Substitutions in a nanobody against the pyocin activator protein PrtN

The target was the pyocin activator protein PrtN from Gammaproteobacteria.

Target sequence: MNTTFLLMAEYESAVVPLSQISQKYFGLAPQTAKFRANAGKLPVPVFRASQKAEYLVSIQDLAAYIDRMREGV

Starting nanobody, numbered sequentially along the chain: QGQLVESGGGLVQPGGSLRLSCADAGDIDGLLNVAWYRQAPGKERELVARIVGPDIITYADFVKGRFTISRDNAKSTLYLQMNSLKPEDTAMYYCARLDPFDNFRIYWGQGTRVTVSA

The two are predicted to dock like this:
Amino acid sequence: MNTTFLLMAEYESAVVPLSQISQKYFGLAPQTAKFRANAGKLPVPVFRASQKAEYLVSIQDLAAYIDRMREGV
Amino acid sequence: QGQLVESGGGLVQPGGSLRLSCADAGDIDGLLNVAWYRQAPGKERELVARIVGPDIITYADFVKGRFTISRDNAKSTLYLQMNSLKPEDTAMYYCARLDPFDNFRIYWGQGTRVTVSA
Repeated sequence: MNTTFLLMAEYESAVVPLSQISQKYFGLAPQTAKFRANAGKLPVPVFRASQKAEYLVSIQDLAAYIDRMREGV
Repeated sequence: QGQLVESGGGLVQPGGSLRLSCADAGDIDGLLNVAWYRQAPGKERELVARIVGPDIITYADFVKGRFTISRDNAKSTLYLQMNSLKPEDTAMYYCARLDPFDNFRIYWGQGTRVTVSA
């Protein structure tokens, strides 16, 4: 089963707000995830349109993270 | 930087059982990649069992149903139940955790010794 396909089916978008997925995939409350995003200390790429906008994560990058964690060392 | 502390090793007769525990000093919930490895004298360290994500479990071929890996998420503790132990299982047993927040570095415990002898 393709991880990108499953995530796109769940979130119905090619991108998802960091706040929506941070607890489930990183174990971080949204505020903590934002703080780490500002510092560049998340294990996935994040982006936003402006300093006032929410951080976003591409579904493809989230899928790659999940797959990397699945394969282990 | 979490510290992993193994316990539960010891001397046991062939056919016996031991339950290993690994206290995970890490406090990050989320996707997990945690494992038990072992190293016998004169041999390379080898995977015994691994849990990835919520419920993907992998066992080395030599385990063949004798060992069971599990995790108590509330206690952040990893377990290895070892049954039908053989002298070939004599080794130092280590727990390991992959940390995606530290460049996917692997953290190892100090190890706990298991000796299977008559």

All structures and binding outcomes described here were estimated by computation, and none was measured.

Step 1. The G53L/I56L variant was predicted to bind the target far better than the starting design, which had no reliable binding position. In CDR2, Leu56 rested against the target's Arg70, and Leu53 grazed target Lys24 and Gly27. Nonpolar contact with the long Arg70 side chain may have helped to seat the loop, although neither leucine was tested alone. This variant became the parent.

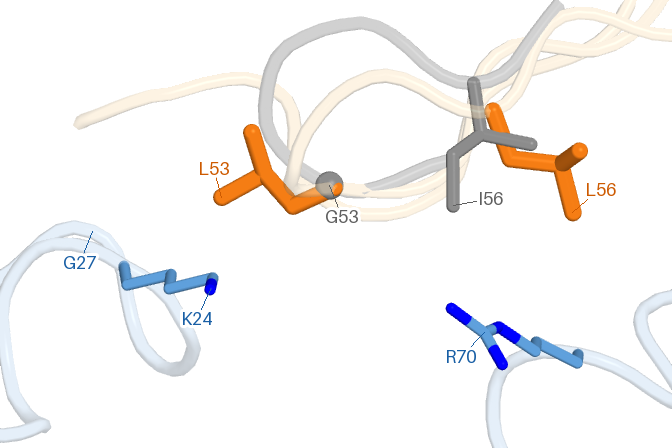
G53L and I56L near target Lys24, Gly27 and Arg70, with the old binder laid onto the new pose, old side chains gray, new ones orange and target residues blue. Each close-up shows one of several predicted models, with close polar atoms joined by dashes; a bond that most other predictions lack is treated as absent in the text.

Step 2. R50L and N103K were evaluated together. This binder was expected to bind far more weakly than the parent. Arg50 had only brushed target Gly72 and Val73, and Asn103, in CDR3, target Arg68. Such light contacts did not explain why the variant could no longer be placed reliably. The parent was kept.

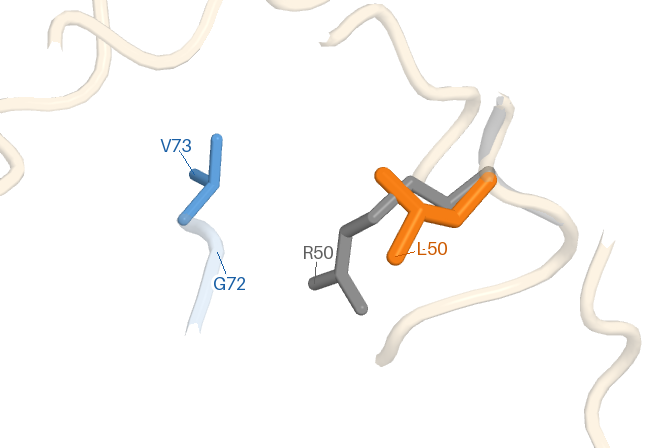
R50L beside target Gly72 and Val73, with the variant laid onto the parent's pose.

Step 3. With P100W and F104E, the modelled complex seemed far more loosely bound. The binder's Pro100 and Phe104 had shared a largely nonpolar patch formed by target Pro43, Tyr65 and Met69. Tryptophan may have crowded it, and glutamate would have brought a charge onto it. The variant found no dependable fit and was dropped.

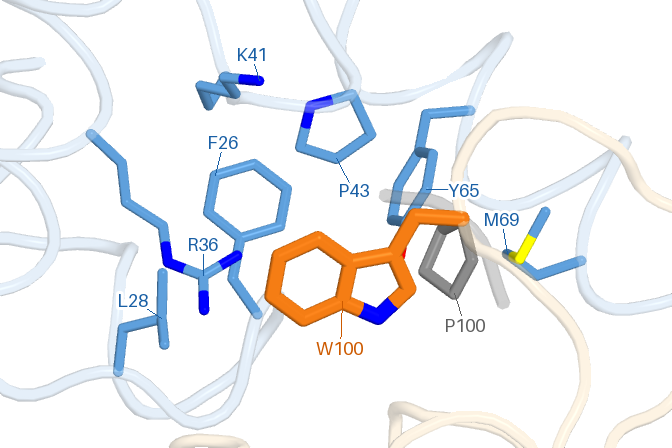
P100W amid target residues including Phe26, Pro43, Tyr65 and Met69.

Step 4. The P100A/I106R variant was predicted to bind the target worse. Ala100 kept proline's three partners, though with less surface to offer them. Further along CDR3, Arg106 exchanged isoleucine's contact with target Val73 for a hydrogen bond to the backbone of target Gly72. The bond apparently did not repay the lost nonpolar contact, and the parent stayed.

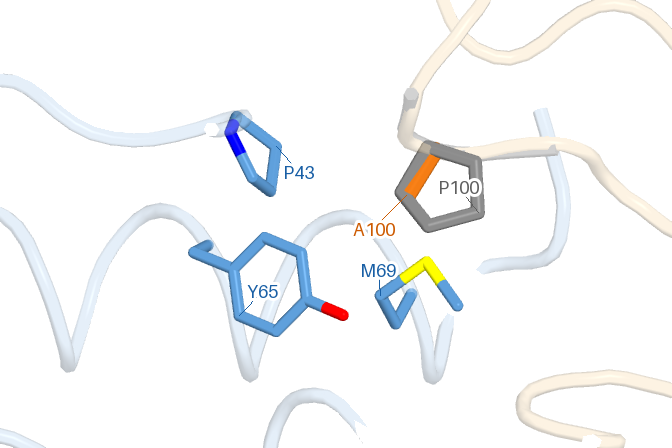
P100A against target Pro43, Tyr65 and Met69.

Step 5. Evaluation of P54I and P100L gave a binder computed to bind far more weakly. The binder's Pro54 had lain against target Lys24 and Tyr25, and its Pro100 against the nonpolar patch. The variant had no well-defined position, perhaps because proline's compact ring had helped to shape one or both loops. Both prolines were retained.

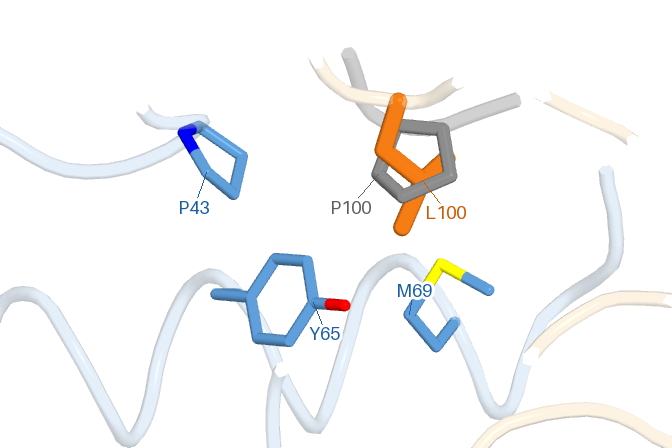
P100L beside target Pro43, Tyr65 and Met69.

Step 6. With L56H and F101A, the predicted complex seemed much more loosely bound. Alanine removed a CDR3 ring that had reached target Leu28, Arg36, Leu42 and Pro43, while histidine put a more polar group where leucine had met target Arg70. Either change could have cost the binder its reliable placement, and neither was kept.

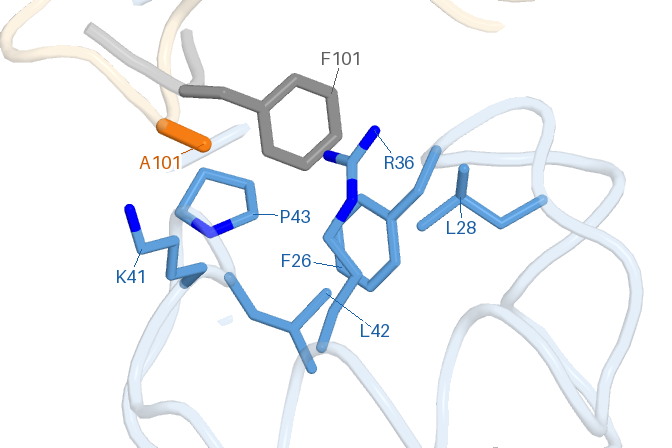
F101A with target residues including Leu28, Arg36, Leu42 and Pro43.

Step 7. The N33R/P100K variant was expected to bind the target far worse. In CDR1, Asn33 had hydrogen-bonded to the backbone of target Met69, a residue that the binder's Pro100 also contacted. Long, positive side chains were probably hard to accommodate here, near target Arg68 and Arg70. No convincing complex emerged, and the parent stood.

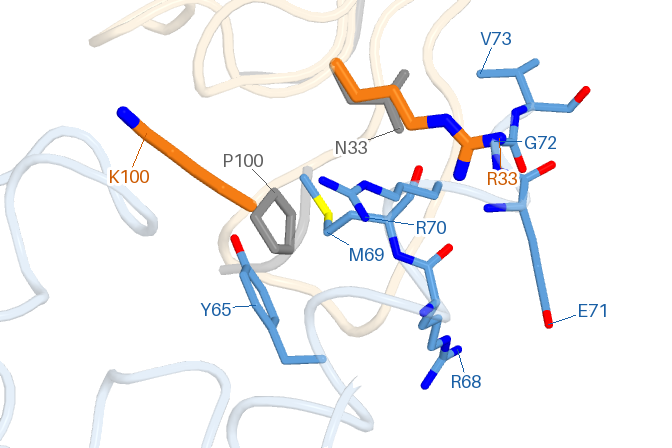
N33R and P100K near target Tyr65, Arg68, Met69 and Arg70, with the variant laid onto the parent's pose.

Step 8. P100A and F101L were evaluated next. This binder was predicted to bind far more weakly than the parent. Both substitutions shrank side chains that had met target Pro43, and the binding position became uncertain. Because Ala100 had preserved its contacts in step 4, loss of the Phe101 ring was the likelier cause. The pair was discarded.

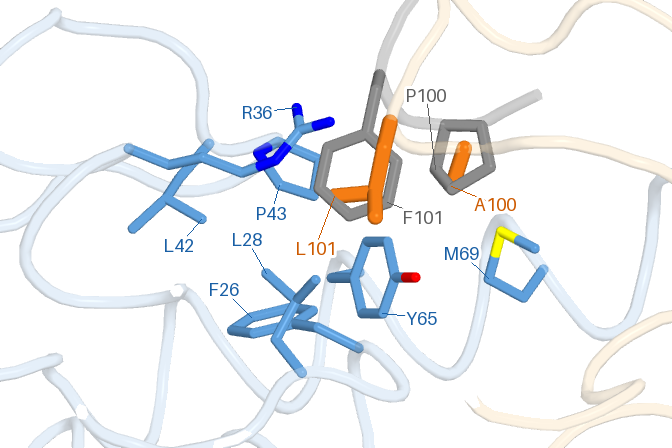
P100A and F101L near target Leu28, Arg36, Pro43 and Tyr65.

Step 9. With N33S and T58D, the modelled complex seemed more tightly bound. Ser33 kept the hydrogen bond to target Met69 and also nestled against that residue and target Val73. Binder position 58 made no steady contact before or after. The binder's Leu53 gained contacts with target Tyr25, Ile66 and Met69, while its Val52 and Ile106 drew away from target Met69 and Val73, respectively. The smaller serine may have let the loops settle differently, but its effect was not isolated. The variant became the parent.

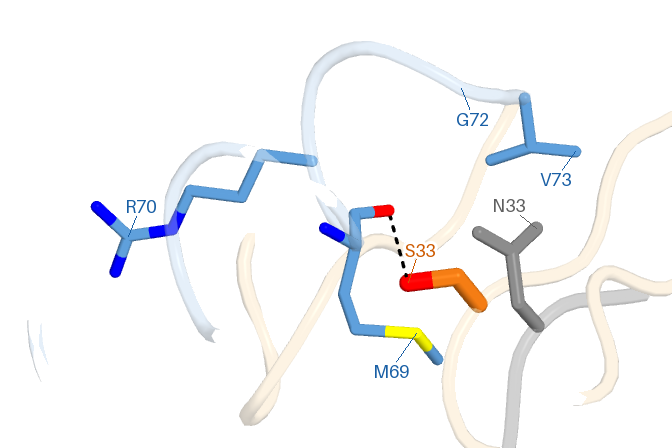
N33S beside target Met69, Arg70, Gly72 and Val73.

Step 10. The R50E/L53V variant was computed to bind the target far worse. The parent's Leu53 lay against target Tyr25, Tyr65, Ile66 and Met69, with a backbone hydrogen bond to target Arg70. Valine was probably too short for this site, while glutamate reversed a charge at the interface's edge. The variant lacked a trustworthy position and was set aside.

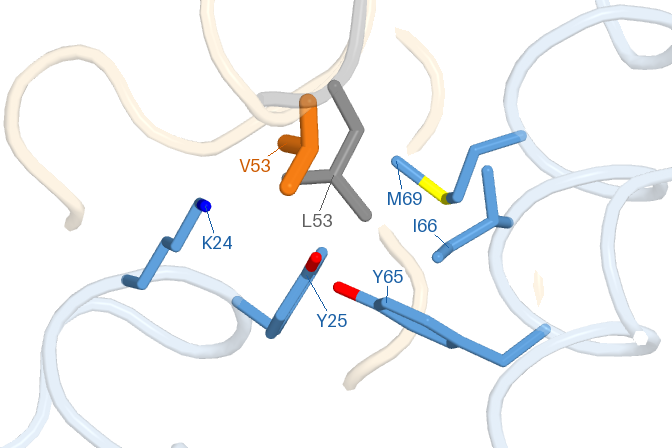
L53V among target Lys24, Tyr25, Tyr65, Ile66 and Met69.

Step 11. When L32F and L53M were evaluated, the binder was predicted to bind much more weakly. In CDR1, Leu32 had contacted target Phe26 and Met69, whereas Phe32 only skimmed Met69. Met53 kept just target Tyr25. The binder's Ser33 also lost its close packing, although its Ala35 and Tyr37 now met target Val73 and its Val52 met target Met69. The new side-chain shapes seemed to have shifted the interface, and both leucines were retained.

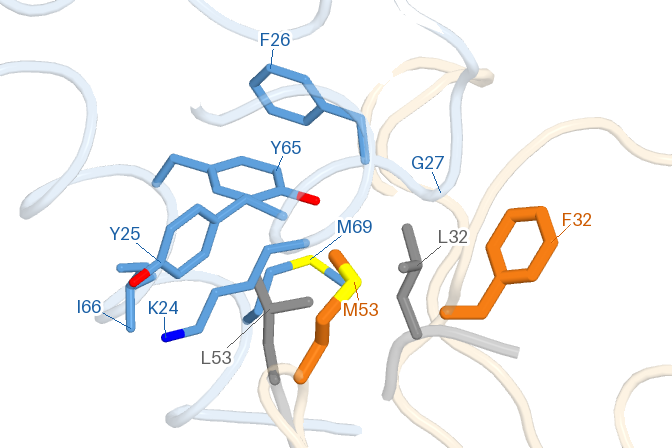
L32F and L53M near target Tyr25, Phe26, Ile66 and Met69.

Step 12. With S33N and L56I, the computed complex seemed far more loosely bound. Asn33 still bonded to and lay against target Met69 but lost target Val73, and Ile56 still met target Arg70. The binder's Leu53 lost Met69, and new contacts from its Tyr37, Arg50 and Val52 apparently did not compensate. This fitted a preference for serine at position 33, though isoleucine may have contributed. The parent was unchanged.

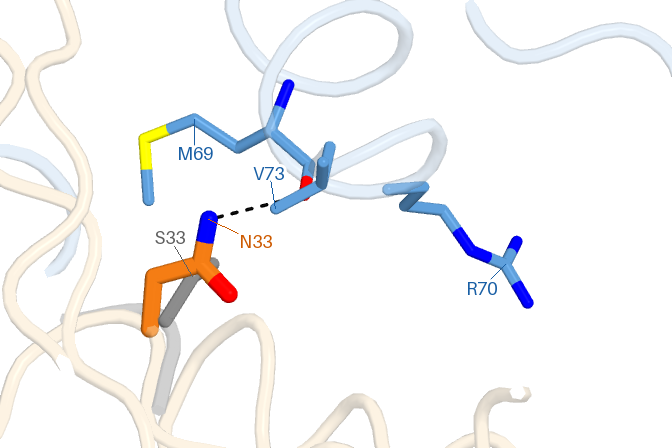
S33N beside target Met69, Arg70 and Val73.

Step 13. The R50G/F104I variant was predicted to bind the target far worse. The binder's Phe104 had covered target Pro43, Tyr65, Arg68 and Met69, while its Arg50 lightly touched target Arg70 and Val73. Isoleucine may have been a poor replacement for a flat ring, and glycine may have loosened CDR2. The variant could not be positioned with confidence and was dropped.

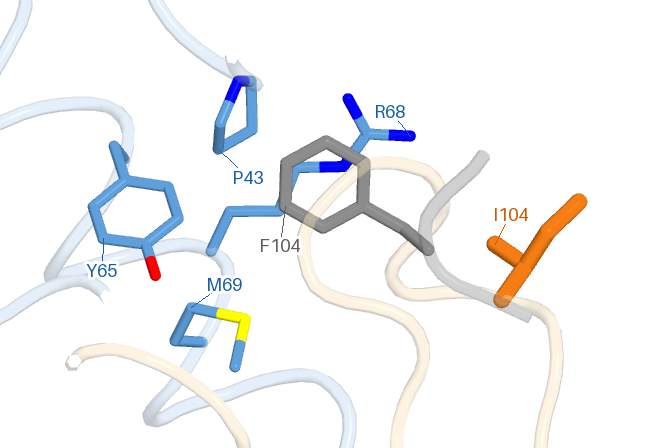
F104I near target Pro43, Tyr65, Arg68 and Met69, with the variant laid onto the parent's pose.

Step 14. L32F and S33T were evaluated as a pair. This binder was expected to bind far more weakly. Both substitutions enlarged CDR1 side chains already lying against target Met69, so crowding plausibly explained the loss of a defined binding position. Since Phe32 had also appeared in step 11, threonine's share was unclear. Neither was carried forward.

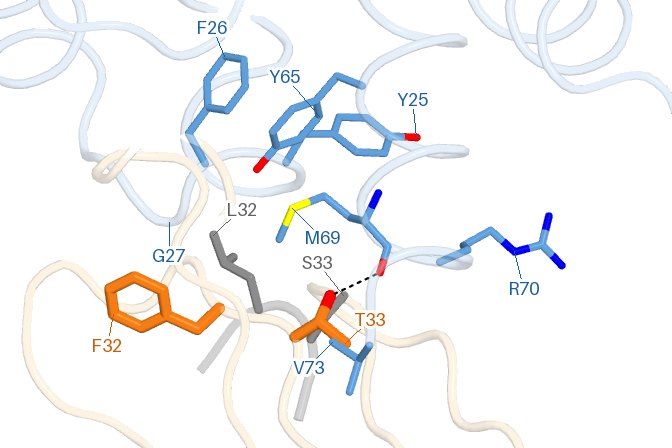
L32F and S33T near target Phe26, Met69 and Val73.

Step 15. With G30S and I106V, the predicted complex seemed more tightly bound. In CDR1, Gly30 had made no steady contact, but Ser30 formed a hydrogen bond to the backbone of target Gly27. Val106, like isoleucine, merely grazed target Gly72. The new bond offered a plausible explanation, although the two effects were not separated. This variant became the parent.

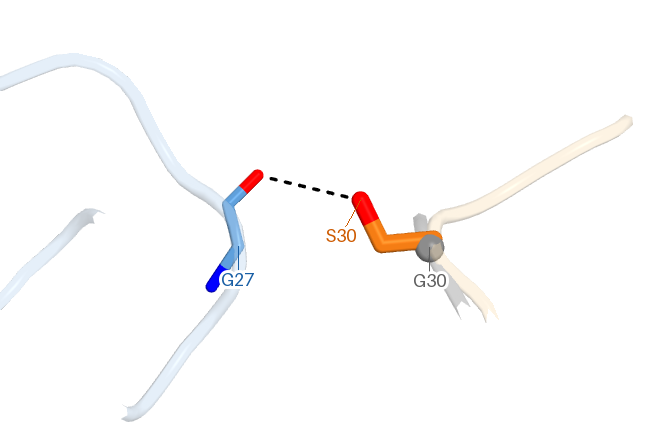
G30S beside target Gly27.

Step 16. The N103D/F104L variant was predicted to bind the target far worse. The binder's Asn103 had made only glancing contact with target Arg68, whereas its Phe104 had spread across the nonpolar patch. As in steps 3 and 13, reliable placement vanished along with that ring, suggesting that it mattered. The parent was kept.

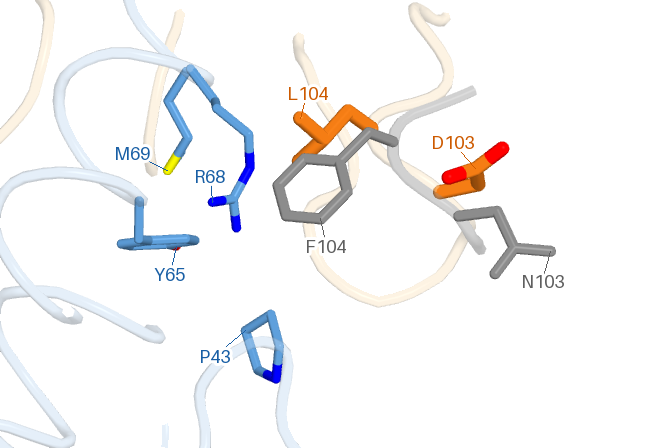
N103D and F104L near target Pro43, Tyr65, Arg68 and Met69.

The best design came from step 15 and carried G30S, N33S, G53L, I56L, T58D and I106V. It was predicted to bind far better than the start, with moderate confidence in its modelled interface.

Final sequence: QGQLVESGGGLVQPGGSLRLSCADAGDIDSLLSVAWYRQAPGKERELVARIVLPDLIDYADFVKGRFTISRDNAKSTLYLQMNSLKPEDTAMYYCARLDPFDNFRVYWGQGTRVTVSA

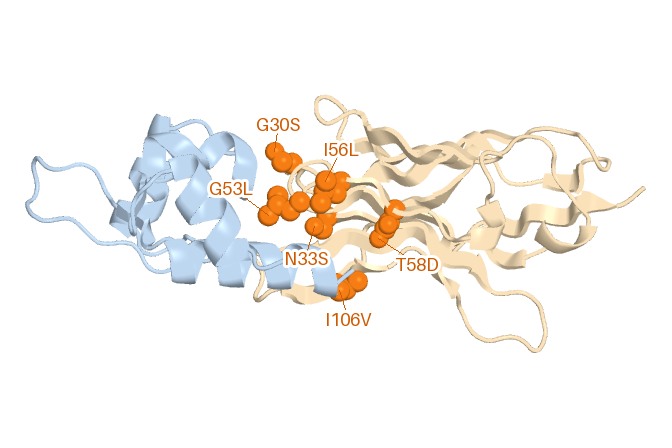
The final complex, with the target pale blue, the binder pale orange and side chains that differ from the start as orange spheres.

The predictions favored a binder that surrounded the target's Met69 and Tyr65 with closely fitting nonpolar side chains: leucine at binder positions 32, 53 and 98, proline at 100 and phenylalanine at 104. The binder's Phe101 extended this surface toward target Leu28, Arg36 and Pro43, its Pro54 met target Lys24 and Tyr25, and its Val52 and Leu56 lay against target Arg70. Small serines at binder positions 30 and 33 supplied hydrogen bonds to the target's backbone.

The predictions disfavored variants that removed the aromatic rings at binder positions 101 or 104, replaced Pro100, reshaped Leu53 or Leu56, or added bulk at 32 or 33. Every variant lacking the binder's Arg50 also fared poorly, despite that residue's light contacts. Because substitutions always came in pairs, each preference at a single position remained an inference.